Target, bacterial 3-oxoacyl-(acyl-carrier-protein) synthase III: MSAATFALLGVGAAVPEQVRGNDDPLFEPLRRAAGSGGEHALFYGNRERRVLGPGESLAALTAKAGAAALQDAGLTAADVERLYGYVSVSEFIAPNELYAVHRELGLSQGALVVPVNADFANFLMGVVLAWEALRAGSIRHALVAVGSAWTRNVDYTQGHAIGIGDGAGAVVVGAGEGLTLVDWGADTFSDEYGAMMMGSRPESGLAYPTYGIAPAAGVKAFLNSGMNGPPRLVERLLTKHGVAREDVTLISHQATRKLMDHWAQEIRPREYLDTFEQYGNMVHASMPVTLARFRRELRTKYLVMVGLGIGAHQMALLVRV
Binder at the start, a 63-residue minibinder: GDDDDDERFERILDIFIDFLEKFIGPDMSRKEKNEFIEAFIEFASDYFDDNDDFFRRFRRYFR

The target belongs to a family of condensing enzymes best known for starting fatty acid synthesis in bacteria. No binding was measured for this document: the structures and the effects of the mutations alike are predictions.

The modelled site is a largely hydrophobic surface with a polar rim. Its greasy part includes Ile213, Pro215, Val219, Phe222, Leu223 and Met227 of the target. On one side lie the target's Lys258, His262, Gln265 and Glu266; on another, Ala41, Leu42, Gly159 and His160 offer backbone groups. Two binder helices covered this surface. From helix 1, Phe16, Phe19 and Ile15 faced the hydrophobic part, Arg8 and Arg11 paired with target Glu266, Asp14 paired with target Lys258, and Lys22 reached the exposed backbone. Helix 2 added Phe36, Ala39, Phe40, Phe43 and Tyr47. Each trial below was compared with the template, meaning the best design so far.

### Trial 1: Lys22Asp

This mutation on helix 1 is predicted to destabilize the complex, so Lys22 stayed in the template. The lysine side chain had hydrogen-bonded to the backbone of target Ala41 and Leu42, while its own backbone bonded with Gly159 and His160. With aspartate, the model found no reliable placement at the site. A likely reason is that aspartate, shorter and oppositely charged, could not replace the lysine side chain's hydrogen bonds.

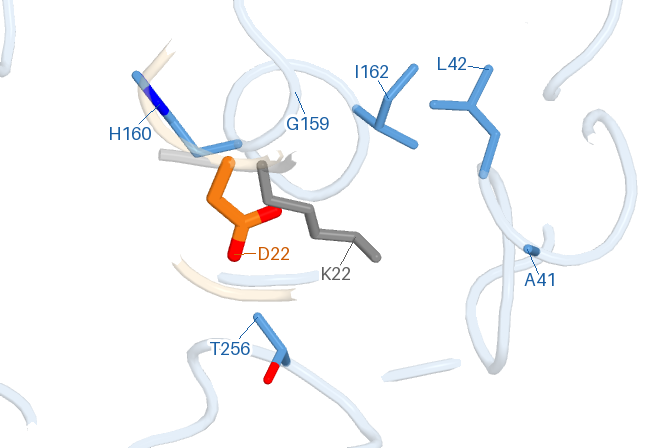
Close-up of Lys22Asp near target residues Ala41, Leu42, Gly159 and His160, with the old side chain in gray, the new one in orange and the target's residues in blue. Dashes in these pictures mark polar contacts in a single prediction; the text counts only contacts that most of the models share.

### Trial 2: Glu35Val

Mutating Glu35, on helix 2, is expected to leave affinity about the same, and the template was unchanged. The glutamate had only grazed target Pro215, whereas valine rested against it. Elsewhere, binder Ile15 lost its contact with target Lys258. The small hydrophobic gain at Pro215 may simply have been too minor to matter.

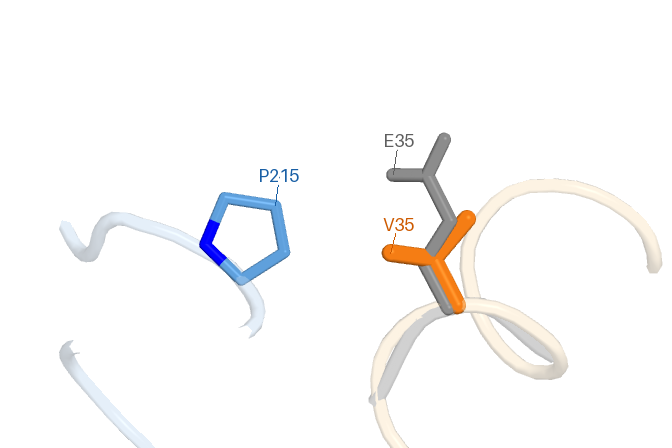
Close-up of Glu35Val beside target Pro215.

### Trial 3: Arg11Glu

For this charge reversal on helix 1, the predicted effect is negative, and Arg11 was kept. Arginine had formed a salt bridge with target Glu266, hydrogen bonds with His262 and Gln265, and further contact with Gln265. Glutamate retained only the hydrogen bond to His262. Binder Lys22 also lost its hydrogen bond to the backbone of target Ala41. The probable cause is charge: a negative side chain cannot pair with Glu266 and should be repelled by it.

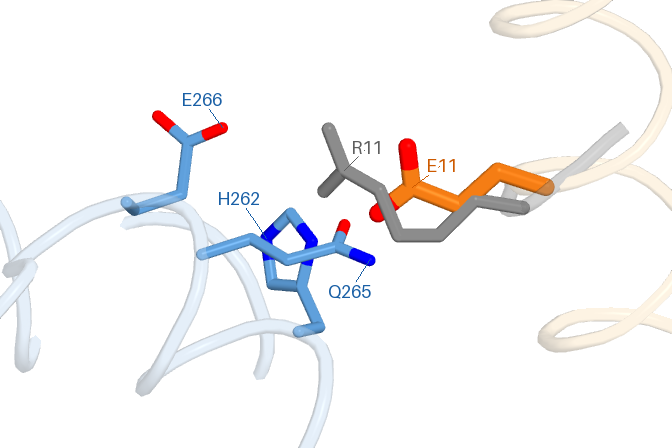
Close-up of Arg11Glu near target residues His262, Gln265 and Glu266.

### Trial 4: Phe16Ile, Phe19Trp and Ala39Tyr

Together, these three mutations are predicted to weaken binding, and none was carried forward. In the template, Phe16 lay against target Val219, Phe19 against Met196, Ile213 and Phe222, and Ala39 against Ala216 and Val219. The altered binder had no trustworthy pose, so its new contacts cannot be read. Changing the size of three buried side chains at once may have upset the fit, but the trial does not show which change mattered.

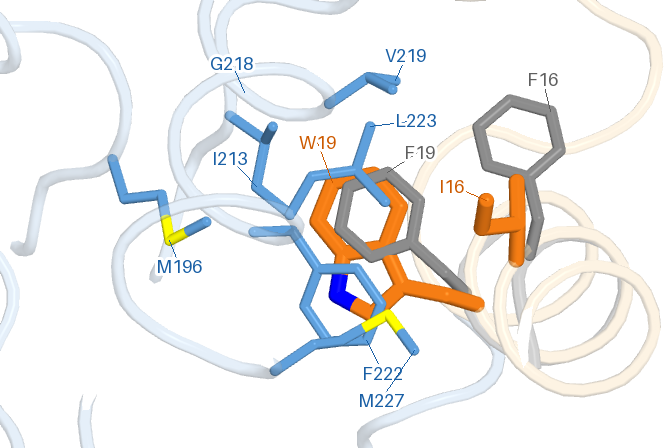
Close-up of Phe19Trp and Phe16Ile near target residues Met196, Ile213, Val219 and Phe222.

### Trial 5: Glu21Asp

Predicted binding is essentially unchanged by this mutation on helix 1, and Glu21 remained in the template. Both the glutamate and the aspartate sat at the margin, with no more than a marginal approach to target Gly159. Binder Phe19 lost its contact with target Met196. The near-neutral result fits a mutation that keeps the charge and shortens a side chain with little role at the interface.

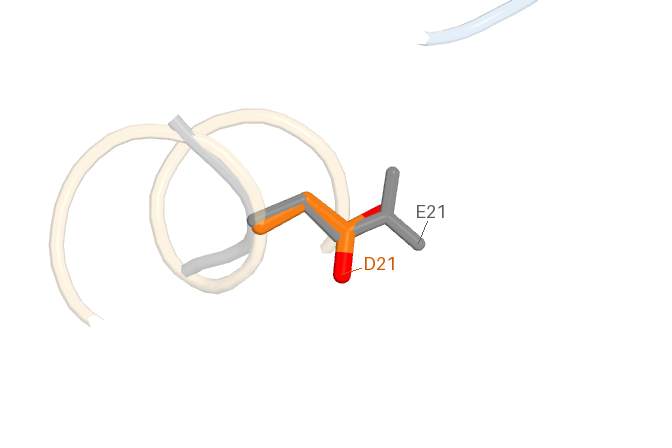
Close-up of Glu21Asp, where no target residue is close enough to be drawn.

### Trial 6: Phe16Arg

Here predicted binding is far weaker, and the template kept Phe16. This helix 1 residue had placed its aromatic ring against target Val219. With arginine in its place, the prediction gave no dependable pose. The likely problem is a positive charge facing a hydrophobic patch, where phenylalanine needs no polar partner.

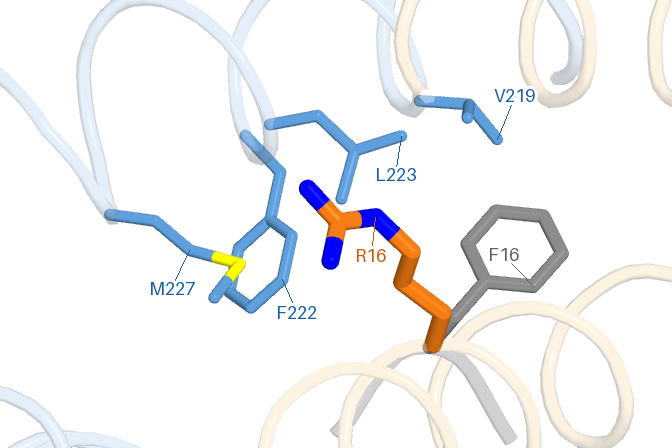
Close-up of Phe16Arg near target residues Val219, Phe222, Leu223 and Met227.

### Trial 7: Phe19Gln, Ile24Leu and Phe36Ile

This combination is predicted to destabilize the complex strongly, and all three mutations were dropped. The template had Phe19 against target Met196, Ile213 and Phe222, Ile24 against Ile213, and Phe36 against Pro215 and Val219. None of the replacements could be placed with confidence. Putting polar glutamine among hydrophobic target residues is a plausible cause, although the trial cannot separate it from the other two changes.

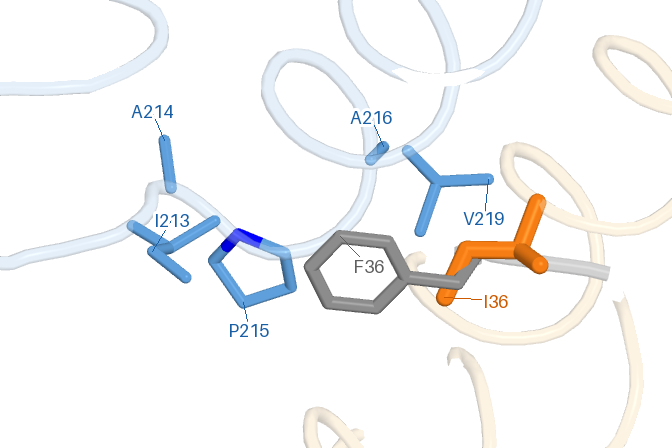
Close-up of Phe36Ile near target residues Ile213, Pro215, Ala216 and Val219.

### Trial 8: Ile24Val, Ala39His and Ala44Ile

The three mutations together are expected to make little difference to affinity, and the template stood. Val24 lost the steady contact that Ile24 had made with target Ile213. His39 kept the alanine's contacts with Ala216 and Val219 and added Pro215, while Ile44 came only marginally close to Leu223. Gains and losses may have offset one another, but individual effects remain unknown.

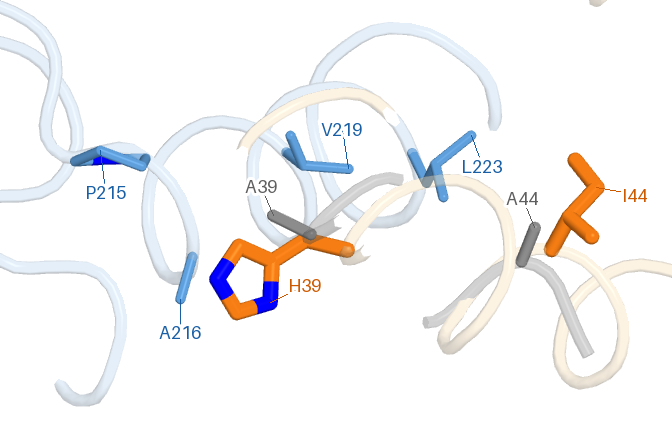
Close-up of Ala39His and Ala44Ile near target residues Pro215, Ala216, Val219 and Leu223.

### Trial 9: Arg11Tyr

Replacing Arg11 with tyrosine is predicted to reduce affinity, so the arginine was retained. The template's salt bridge with target Glu266 and hydrogen bonds to His262 and Gln265 were at stake, and the tyrosine variant had no clear pose. Tyrosine can hydrogen-bond, but it lacks the positive charge to pair with Glu266, which probably explains the loss.

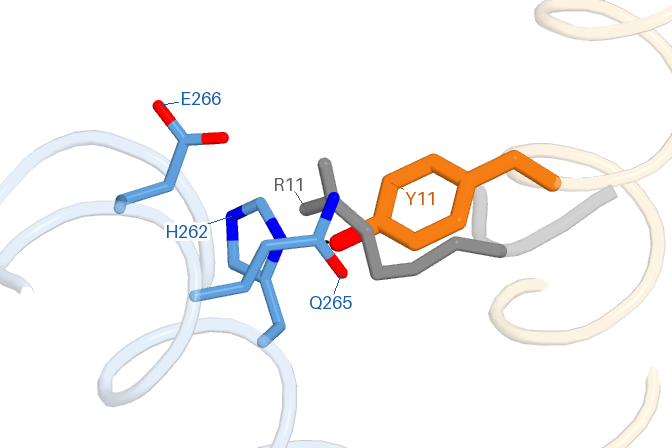
Close-up of Arg11Tyr near target residues His262, Gln265 and Glu266.

### Trial 10: Phe36Ile

On its own, this helix 2 mutation is predicted to stabilize the complex, and Ile36 entered the template. Phenylalanine had touched target Pro215 and Val219; isoleucine kept only Val219. Around it, binder Phe19 gained Gly218, Lys22 gained Leu42 and Ile24 gained Pro215, while Ile15 lost Met227, Phe19 lost Ile213 and Tyr47 lost Asn228. This mixed exchange does not clearly explain the improvement. The result does suggest that Phe36Ile alone was not what sank the combination in Trial 7.

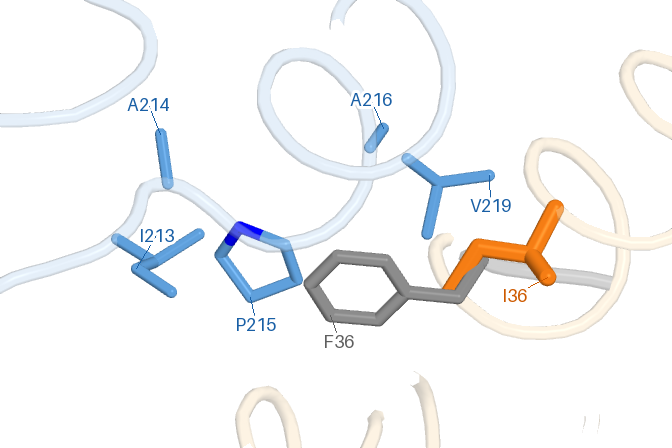
Close-up of Phe36Ile near target residues Pro215, Ala216 and Val219.

### Trial 11: Ala39Phe

With Ile36 in place, this mutation is predicted to weaken binding, and Ala39 was kept. Alanine had touched target Lys220; phenylalanine held that contact and added Ala216. Binder Ile15 also gained Met227, and Lys22 gained a hydrogen bond to the backbone of Leu42. The contacts therefore do not account for the loss.

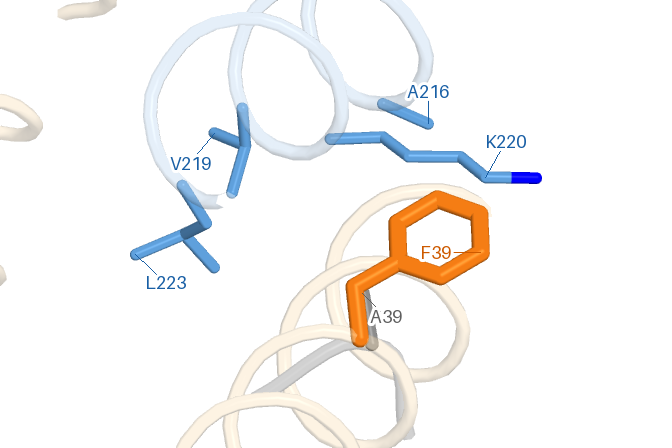
Close-up of Ala39Phe near target residues Ala216, Val219, Lys220 and Leu223.

### Trial 12: Ile15Val

The predicted effect of this helix 1 mutation is positive, and Val15 joined Ile36 in the template. Isoleucine had touched target Phe222, Lys258 and His262. Valine kept Phe222 and His262, gave up Lys258, and gained Met227 and Leu259. Binder Phe16 also gained Phe222, though Arg11 lost its hydrogen bond to Gln265. The slightly smaller side chain may have allowed a better fit among the hydrophobic residues.

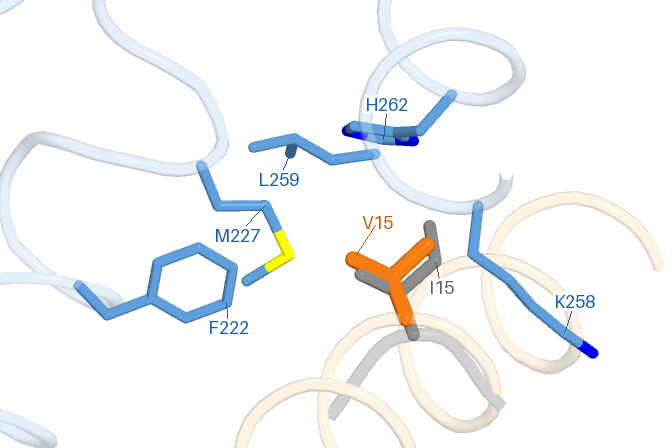
Close-up of Ile15Val near target residues Phe222, Met227, Lys258, Leu259 and His262.

### Trial 13: Ile12Phe, Ile36Phe and Ala39Phe

As a set, these mutations are expected to enhance affinity, and all three were carried forward alongside Val15. Position 36 thus returned to its original phenylalanine, with the same target contacts as Ile36: Pro215, Ala216 and Val219. Phe12 kept the isoleucine's contact with Met227 and added His262 and Glu266. Phe39 lay against Ala216, Val219 and Lys220, where alanine had made only slight contact. Tyr47 gained a hydrogen bond to Asn228, while Val15 lost Phe222, Phe19 lost Gly218 and Glu32 lost Pro215. The broader aromatic surface may have helped, but no single mutation can take the credit.

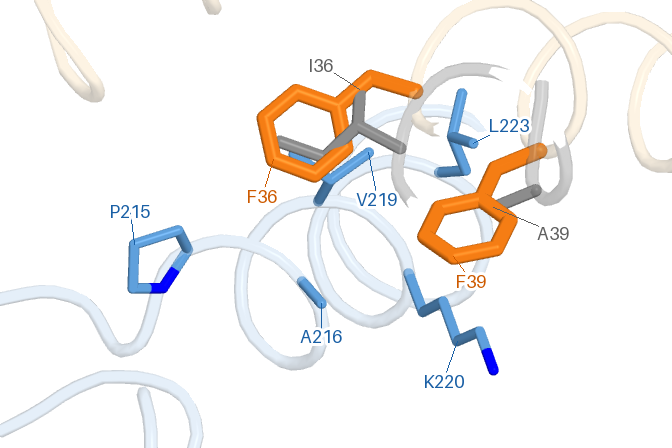
Close-up of Ile36Phe and Ala39Phe near target residues Pro215, Ala216, Val219 and Lys220.

### Trial 14: Phe16Lys

This mutation is predicted to destabilize the complex severely, and Phe16 stayed. The phenylalanine now touched target Val219, Phe222 and Leu223, but the lysine variant lacked a credible pose. As with arginine in Trial 6, the probable fault is a positive charge set against a hydrophobic surface.

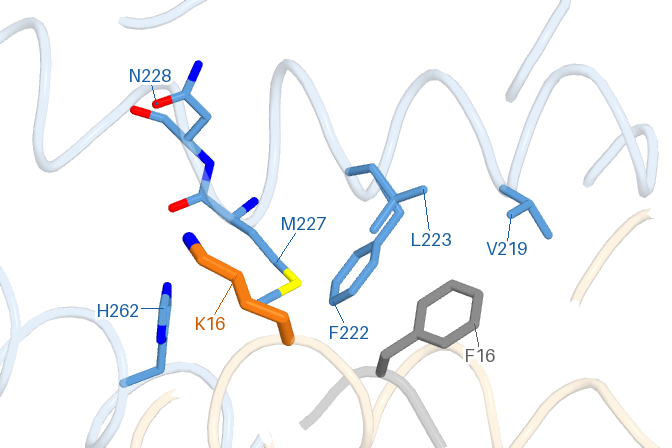
Close-up of Phe16Lys, laid onto the earlier design's pose, near target residues Val219, Phe222 and Leu223.

### Trial 15: Phe16Tyr, Phe19Tyr and Phe36Tyr

Predicted binding is much weaker with these three tyrosines, and the template kept its phenylalanines. Those rings had covered a continuous hydrophobic area including target Met196, Ile213, Pro215, Val219 and Phe222. The model could not place the variant reliably. Tyrosine keeps the aromatic ring but adds a polar hydroxyl, which may be poorly accommodated here; which position suffered most is unknown.

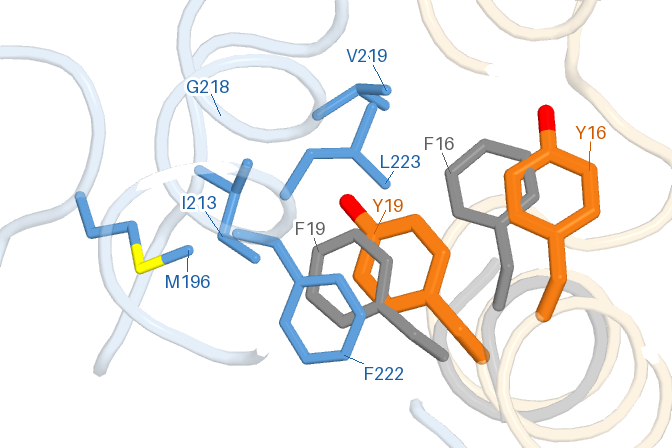
Close-up of Phe19Tyr and Phe16Tyr, laid onto the earlier design's pose, near target residues Met196, Ile213, Val219 and Phe222.

### Trial 16: Arg11Thr

The predicted effect of this mutation is strongly negative, and Arg11 was retained. In the template it bridged to target Glu266, hydrogen-bonded to His262 and touched Gln265. No convincing pose emerged with threonine, which is shorter and uncharged and so cannot form the salt bridge.

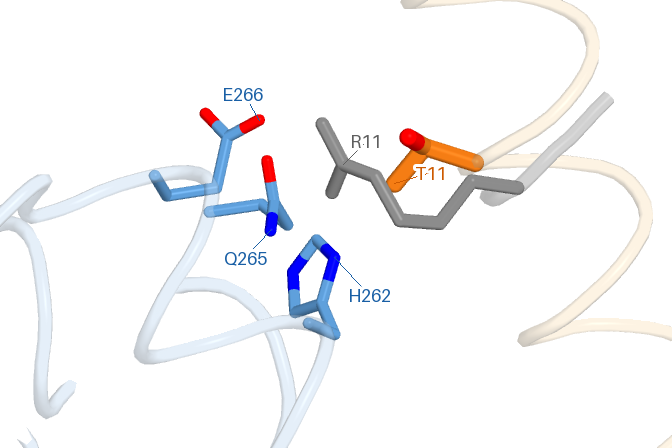
Close-up of Arg11Thr, laid onto the earlier design's pose, near target residues His262, Gln265 and Glu266.

### The overall best design

The best design was the template from Trial 13. It differs from the starting binder by Ile12Phe, Ile15Val and Ala39Phe, and its predicted binding is far stronger.

Final binder: GDDDDDERFERFLDVFIDFLEKFIGPDMSRKEKNEFIEFFIEFASDYFDDNDDFFRRFRRYFR

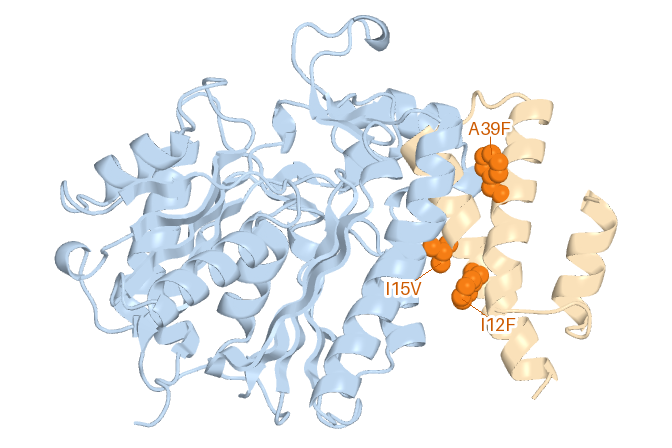
The whole final complex, with the target in pale blue, the binder in pale orange and the side chains that differ from the start as orange spheres.

### What this target wants from a binder

The predictions favor a hydrophobic, largely aromatic core flanked by well-placed charges. Position 16 should stay phenylalanine: arginine and lysine each failed badly alone, while isoleucine and tyrosine appeared only in losing groups. Phenylalanine is also the safest choice at 19, though its replacements were never tested singly.

Position 11 calls for arginine to pair with target Glu266; glutamate, tyrosine and threonine all fell short. Lysine suits position 22, where it reaches target backbone, and aspartate should be avoided.

Valine is favored at 15. Phenylalanine at 12 and 39 belongs to the best design, but its support comes from a combined trial, and Phe39 alone was unfavorable beside Ile36. Position 36 accepted isoleucine or phenylalanine, depending on its neighbors. Positions 21 and 35 appear tolerant of the single changes tried, so they offer less to gain than the core.